# Nanobody design against a Bacillota 8-oxo-dGTP diphosphatase

The target was 8-oxo-dGTP diphosphatase from Bacillota.

Target sequence: MKSPVTTLCYIEQDDKYLMLHRIKKKNDLNEDKWVGIGGHAEEGESPEDCLLREAMEETGLSLTSYQFRGLVTFVSDKWGTEYMCLYTADGFEGEMIDCNEGCLEWIAKSKIPELNLWTGDLIFFRLLEEKVPFFSLKLRYEGDLLAEWQLNGKDMTGTVLSDEKWKEILDSLKQV

Starting nanobody, numbered sequentially along the chain: EVQLVESGGGLVQAGGSLRLSCVASGIDISSHHMAWYRQPPGNERDWVATIDGFILQTADSVKGRFTVSRDNAKNTLYLQMNSLEPEDTATYYCWDRNHNIWGQGTLVTVSS

The predicted pose of the binder on its target:
Amino acid sequence: MKSPVTTLCYIEQDDKYLMLHRIKKKNDLNEDKWVGIGGHAEEGESPEDCLLREAMEETGLSLTSYQFRGLVTFVSDKWGTEYMCLYTADGFEGEMIDCNEGCLEWIAKSKIPELNLWTGDLIFFRLLEEKVPFFSLKLRYEGDLLAEWQLNGKDMTGTVLSDEKWKEILDSLKQV
Amino acid sequence: EVQLVESGGGLVQAGGSLRLSCVASGIDISSHHMAWYRQPPGNERDWVATIDGFILQTADSVKGRFTVSRDNAKNTLYLQMNSLEPEDTATYYCWDRNHNIWGQGTLVTVSS
């Protein structure tokens, strides 16, 4: 069994992320969830090759400015393990097309807490918005339940992520 | 059948505190994505706070004043509201995203 490398990108404009509501795809681990754009790296591709190809295929957009923000290790008891290269993109050209995997929408960042997401995505959205340096995030699920998570190799499981706790985490990431 | 029932609303002076409760029956909410919304008179529902597993989020307008929590043993979601302002006057609703179920709401009136 292989643990594929994938890309995941949140394209930004006007305090919004371009997001994909995954609907009506067979055997879809993201069924009925809102996700960024991305997919599996193909033979011979760098993560950036994959990023650019998936953006064009899913949205019709050519990304002109993007940043590799972190590595997300997604672990599922049903779907296995993926190593996800997480990007944000704030520059692009072209016109959006219809996506066969679902509906594309520009979602205000303030509306993210209301969406049907993988629970662990809320963790990296906070890290992205706080502009933290490159991070390594492990998110392990049992079904839809986030059962374990790590930040930069440190086990964070059992931590209640209140605003106060986030302040502690963010302060520690800015040290050194 | 599955129900959410809010309570704890009422009339309170500005600067005061209230704690809202949302008791769930027919489901176990202990890891659910749950939220509080409020609907000011004559306006649309606004998001207030979310709890998803162990992740807590609050709207900027109430950050530092409102706290969401969940007591799994009582199958109850809470919203602690401190330093209330007249602008907080609204009907408050709880929502379970996992089952897409709303409570009927509890009215909070904050007098100046």

All structures here were computed, so every effect on binding is a prediction, not a measurement.

## CDR1 and CDR2 near target P113 and T119

The first step, H33F in the nanobody's CDR1, came out far behind the starting design in the prediction. H33 had formed a hydrogen bond to the backbone of target P113, whereas the variant could not be placed on the target with confidence. Phenylalanine keeps a flat ring but has no nitrogen with which to make that bond. The loss of the polar contact, perhaps together with the larger ring, was a plausible cause. The starting design remained the template, the best design so far and the basis for the next replacement.

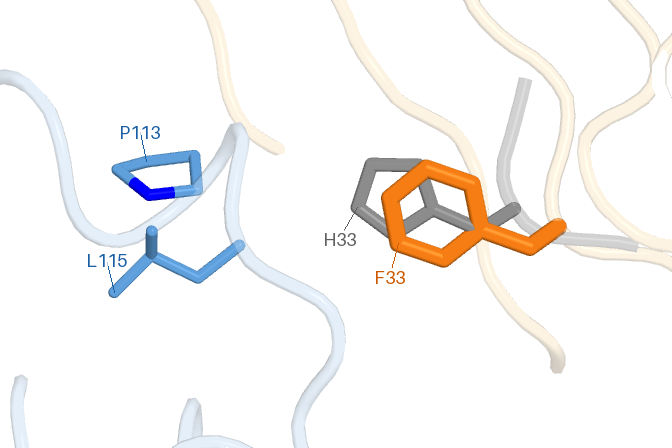
H33F beside target P113 and L115, with the old side chain in gray, the new one in orange and the target's residues in blue. Throughout, dashed lines are the polar contacts of just the one model drawn; the discussion ignores those that don't recur across predictions.

I55L, in CDR2, also fell far behind in the prediction and was dropped. I55 had rested against T119, L122 and I123 on a target helix, but with leucine no reliable complex emerged. The two side chains have the same atoms and differ only in where they branch. This suggested that the site depended on the shape of isoleucine as well as its hydrophobicity.

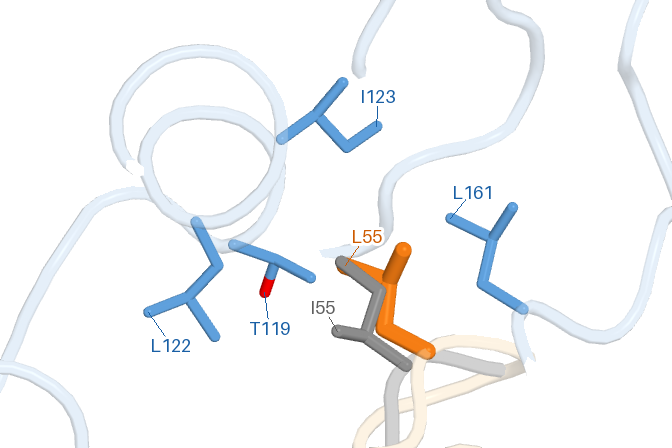
I55L with target T119, L122, I123 and L161.

With Q57T, further along CDR2, the design came out ahead in the prediction and became the new template. Both glutamine and threonine lay against target P113, so the contacts alone did not explain the gain. One possibility was that the shorter, less flexible threonine, with its methyl group, better suited the nonpolar proline ring.

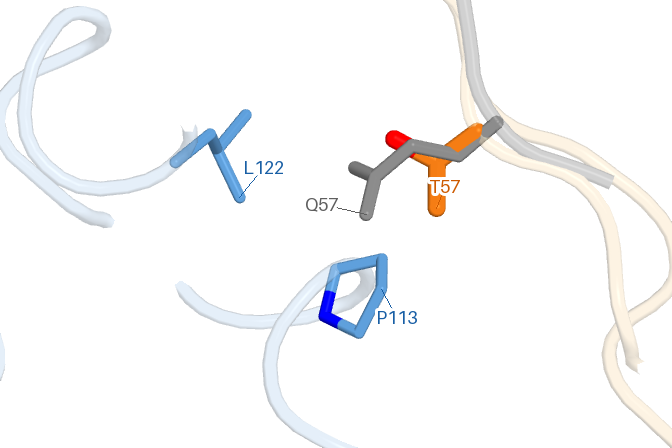
Q57T with target P113 and L122.

## The CDR2 turn and the edge of CDR1

The next step combined D52N and F54N in CDR2, and the prediction put the pair ahead of the template. N52 kept the hydrogen bond to target T119 and the packing against T119 and L122 that D52 had provided, but without a negative charge. At position 54, phenylalanine had contacted target L146, W149 and L161. Asparagine lay against V160 instead, while preserving the backbone-to-backbone hydrogen bond with L161. Elsewhere, the nanobody's framework residue K63 lost contact with target D163.

A neutral amide might have been easier to bury beside L122, and asparagine often suits tight turns. Because the replacements came together, however, neither could be given the credit. The aromatic contacts of F54 were evidently dispensable in this combination, and both asparagines were carried forward.

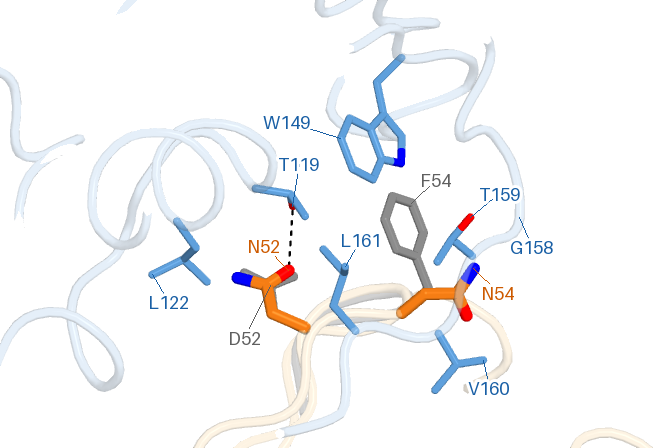
D52N and F54N with target T119, L122, W149 and the stretch from G158 to L161.

Between these asparagines, G53K left the design far behind in the prediction. G53 had only grazed target T119, and the lysine variant had no dependable binding mode. Glycine needs little room and can adopt backbone angles that are costly for other residues, so lysine may have crowded the interface or strained the turn. A position with almost no contacts was thus not necessarily free to change, and the template kept G53.

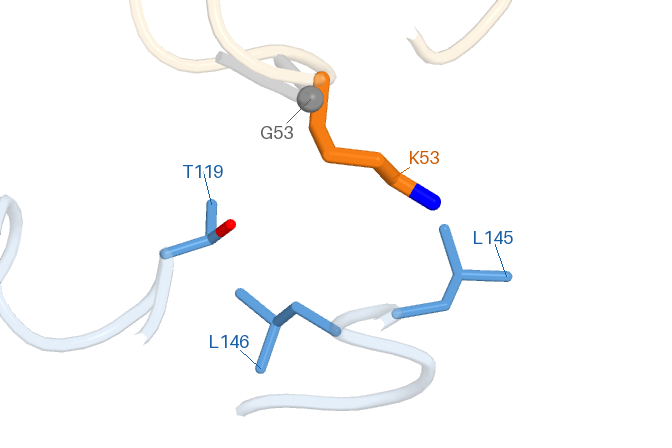
G53K with target T119, L145 and L146.

S31G, in CDR1, came out level with the template in the prediction and was not adopted. Serine had made only glancing contact with target L145, and glycine did the same. The serine hydroxyl therefore seemed to contribute little at this edge of the interface.

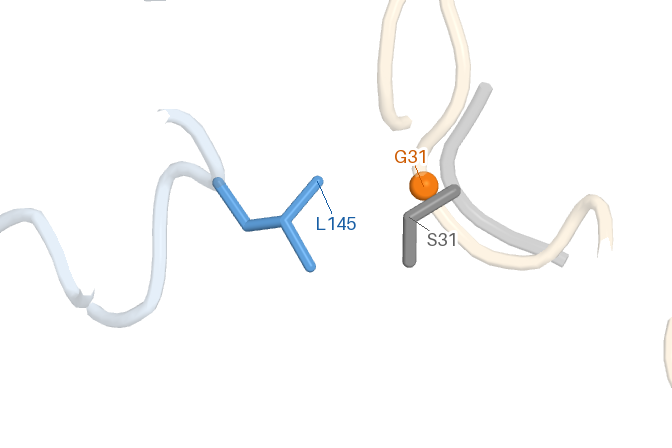
S31G beside target L145.

The prediction was likewise about unchanged for S31D. Aspartate packed more fully against target L145, but a carboxylate is a poor partner for a leucine side chain, which may explain why the added contact brought no benefit. S31 stayed in the template.

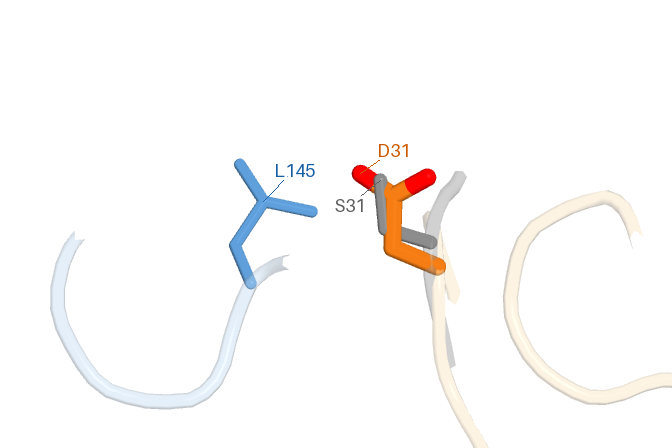
S31D beside target L145.

Back in CDR2, N54V came out far behind in the prediction and was discarded. N54 had lain against target V160 and paired its backbone with L161, while the valine variant yielded no trustworthy arrangement of the two proteins. Size or hydrophobicity alone was an unlikely explanation, since the larger phenylalanine had been accommodated earlier. Unlike phenylalanine and asparagine, valine branches at the beta carbon, next to the main chain, and this may have disfavored the loop shape needed for backbone pairing.

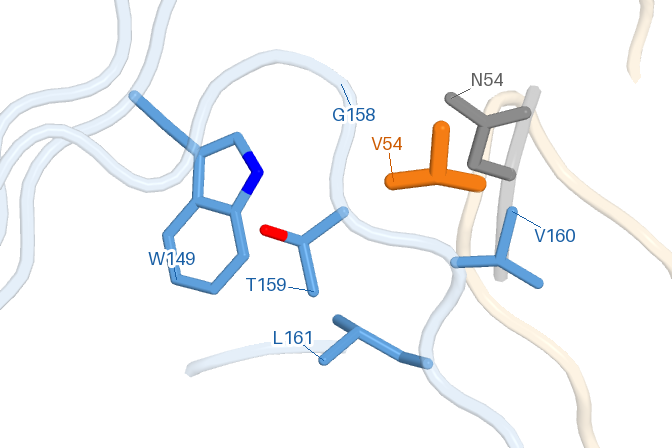
N54V with target W149 and the stretch from G158 to L161.

Together, N52Q and I55W put the design far behind the template in the prediction. N52 had been hydrogen-bonded to target T119 and in contact with L122, and I55 had fitted against T119, L122, I123 and L161. The double variant could not be positioned reliably. Glutamine moves the amide outward by one carbon, and tryptophan is much bulkier than isoleucine, so either could have disturbed the fit against the helix. The earlier sensitivity of position 55 made tryptophan a reasonable suspect, but the effects could not be separated, and neither replacement was kept.

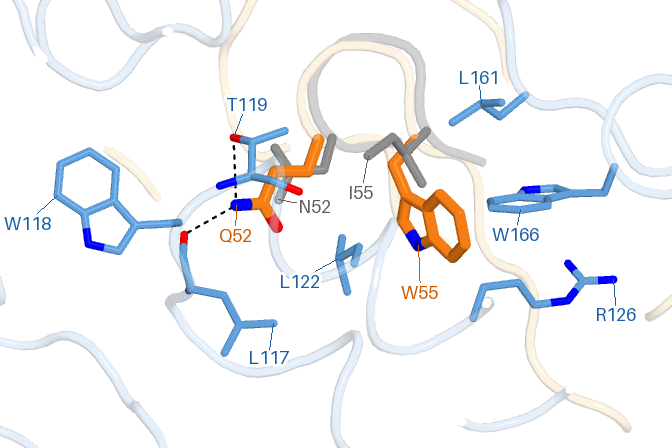
N52Q and I55W with target L117, W118, T119, L122, R126, L161 and W166.

## CDR3 and the flanks of CDR2

In CDR3, R97V fell far behind in the prediction. R97 had reached the target loop and packed against N116. Valine lost that contact and only brushed E114. A short, nonpolar side chain probably could not substitute for the reach and polar tip of arginine, although length and charge had changed at once. The template retained R97.

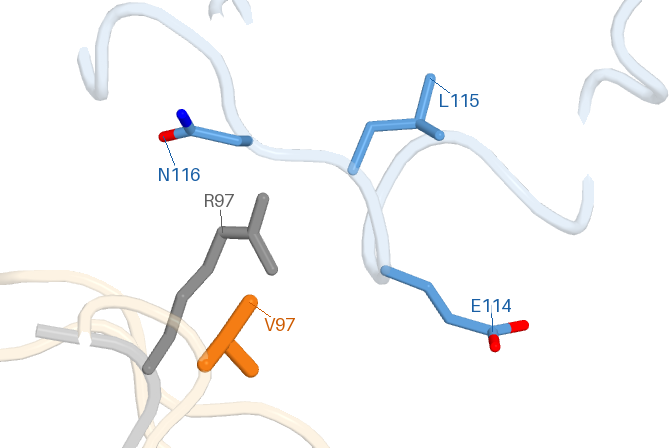
R97V with target E114, L115 and N116.

The step pairing S31N in CDR1 with T57P in CDR2 came out behind in the prediction, despite making additional contacts. N31 packed against target L145, which serine had hardly reached, and P57 still touched P113. The nanobody's T58 also gained a hydrogen bond to target D163. These contacts did not account for the decline. Position 31 had tolerated other replacements, so suspicion fell on proline, which restricts the backbone and removes its amide hydrogen. That remained an inference, and both replacements were set aside.

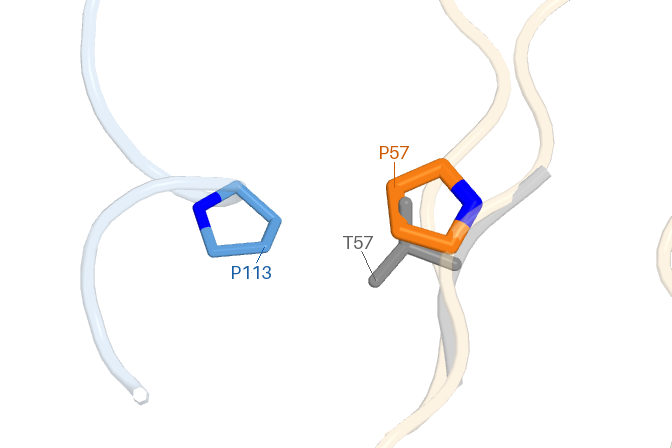
T57P beside target P113.

For N52H with L56I, both in CDR2, the prediction placed the design far behind the template. H52 preserved the hydrogen bond to target T119 and the packing on T119 and L122. I56 kept the backbone hydrogen bond with L161 and the contact with S162, but lost the contact that leucine had made with V160. Poorer packing at position 56, a ring too large for position 52, or both might have been responsible. Preserving the hydrogen bonds had not been enough, and the template was left as it was.

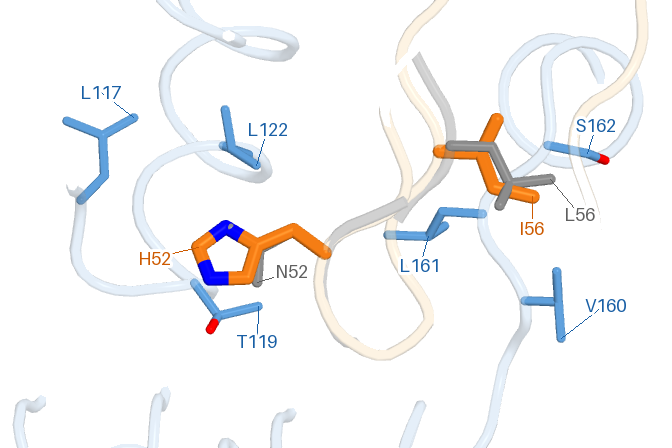
N52H and L56I with target L117, T119, L122, V160, L161 and S162.

T57I came out ahead in the prediction and was taken into the template. Threonine had contacted target P113, whereas isoleucine reached both P113 and L122. The nanobody's T50 also gained a hydrogen bond to the P113 backbone. Isoleucine keeps the beta branch of threonine but exchanges its hydroxyl for an ethyl group, which plausibly let it fill the nonpolar space between the proline and the leucine. The progression from glutamine through threonine to isoleucine pointed to a preference for a branched, hydrophobic side chain here.

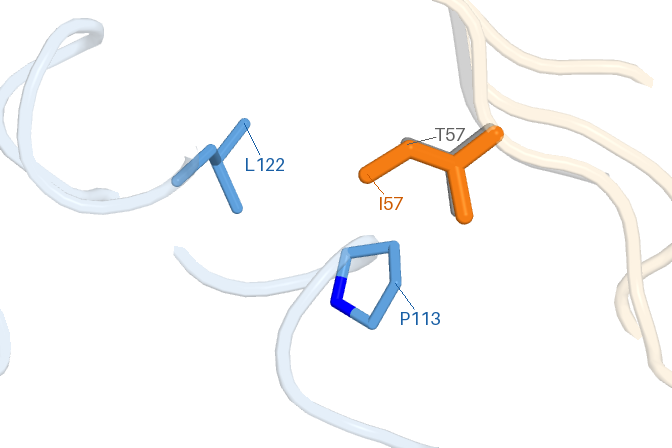
T57I with target P113 and L122.

## CDR2 between target T119 and L161

N52Y came out behind the new template in the prediction and was not retained. Tyrosine kept the hydrogen bond to target T119 and the packing on T119 and L122, and it added a hydrogen bond to the backbone of L117. The nanobody's R97 also gained contact with target L115. The contacts therefore offered no explanation for the decline. The large ring may have carried a cost in strain or burial, a reading consistent with, though not proved by, the paired steps that had placed glutamine or histidine here.

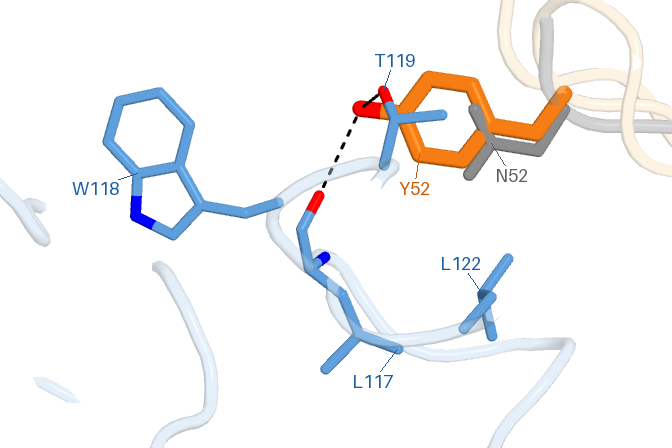
N52Y with target L117, W118, T119 and L122.

Combining N54H in CDR2 with R97E in CDR3 sent the design far behind in the prediction. In the template, N54 contacted target V160 and bonded to the L161 backbone, while R97 lay against N116. No credible complex was obtained for the variant. Glutamate reversed the charge near the acidic target residue E114, which might have caused repulsion, and histidine might have altered the CDR2 turn. With no way to apportion the loss, neither explanation was established. The template kept N54 and R97.

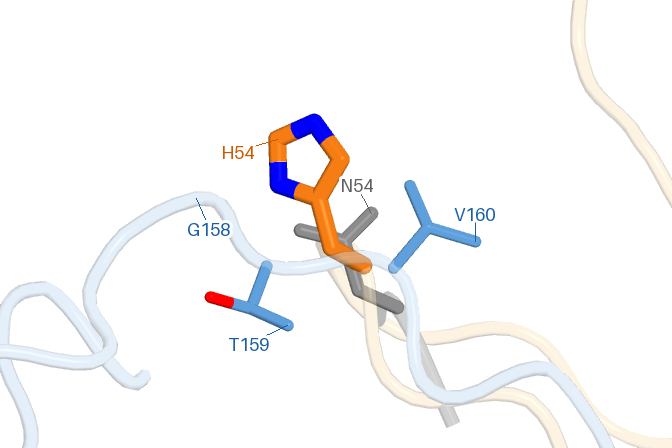
N54H with target G158, T159 and V160.

L56W, in CDR2, came out far behind in the prediction and was also dropped. L56 had packed along target V160, L161 and S162 and formed a backbone hydrogen bond with L161. With tryptophan, the nanobody's position on the target became uncertain. The rigid indole may have been too bulky to let the two backbones approach each other.

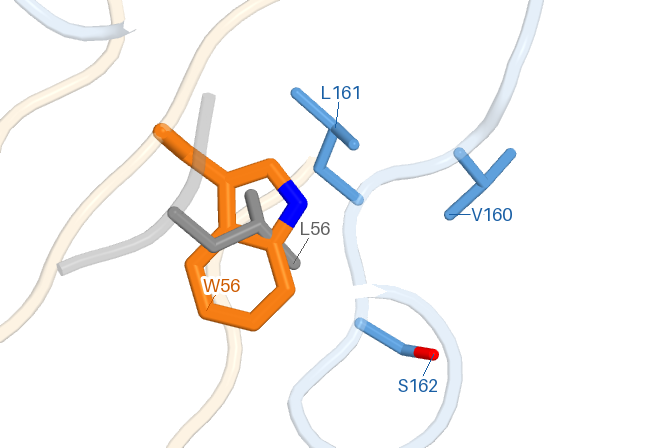
L56W with target V160, L161 and S162.

## What the target wants from a binder

The best design overall was the template obtained with T57I. It differed from the start by D52N, F54N and Q57I, came out far ahead of it in the prediction, and had a confidently modeled interface.

Final nanobody sequence: EVQLVESGGGLVQAGGSLRLSCVASGIDISSHHMAWYRQPPGNERDWVATINGNILITADSVKGRFTVSRDNAKNTLYLQMNSLEPEDTATYYCWDRNHNIWGQGTLVTVSS

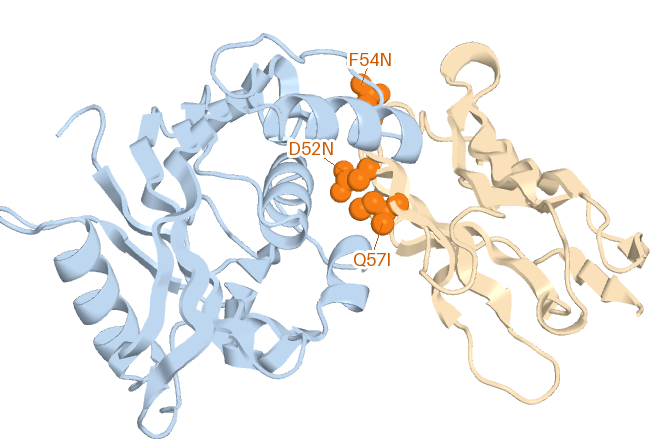
The whole final complex, with the target in pale blue, the nanobody in pale orange and the side chains that differ from the start as orange spheres.

The predictions favored a closely fitted CDR2 carrying most of the interface. Against the target helix, they preferred a small, polar N52 bonded to T119, and I55 packed on T119, L122 and I123. The hydrophobic I57 bridged target P113 and L122. Along the target loop from V160 to S162, the nanobody's N54 and L56 combined side-chain packing with backbone hydrogen bonds to L161, and G53 was best left as glycine.

Around target P113 and E114, the modeled interface relied on polar groups set among rings. The nanobody's H33 and T50 bonded to the P113 backbone, framework Y37 bonded to E114, and framework W47 packed on both, although only H33 among these was ever varied. The long, basic R97 was favored beside target N116, while position 31 offered little to gain.

The predictions argued against phenylalanine at 33, lysine at 53, valine at 54 or 97, large aromatic rings at 52 or 56, and even leucine at 55. Proline at 57 and glutamate at 97 were suspect, but had been tried only in pairs. Overall, the predictions favored preserving the backbone pairing and matching side-chain shape to each site over simply adding bulk or contacts.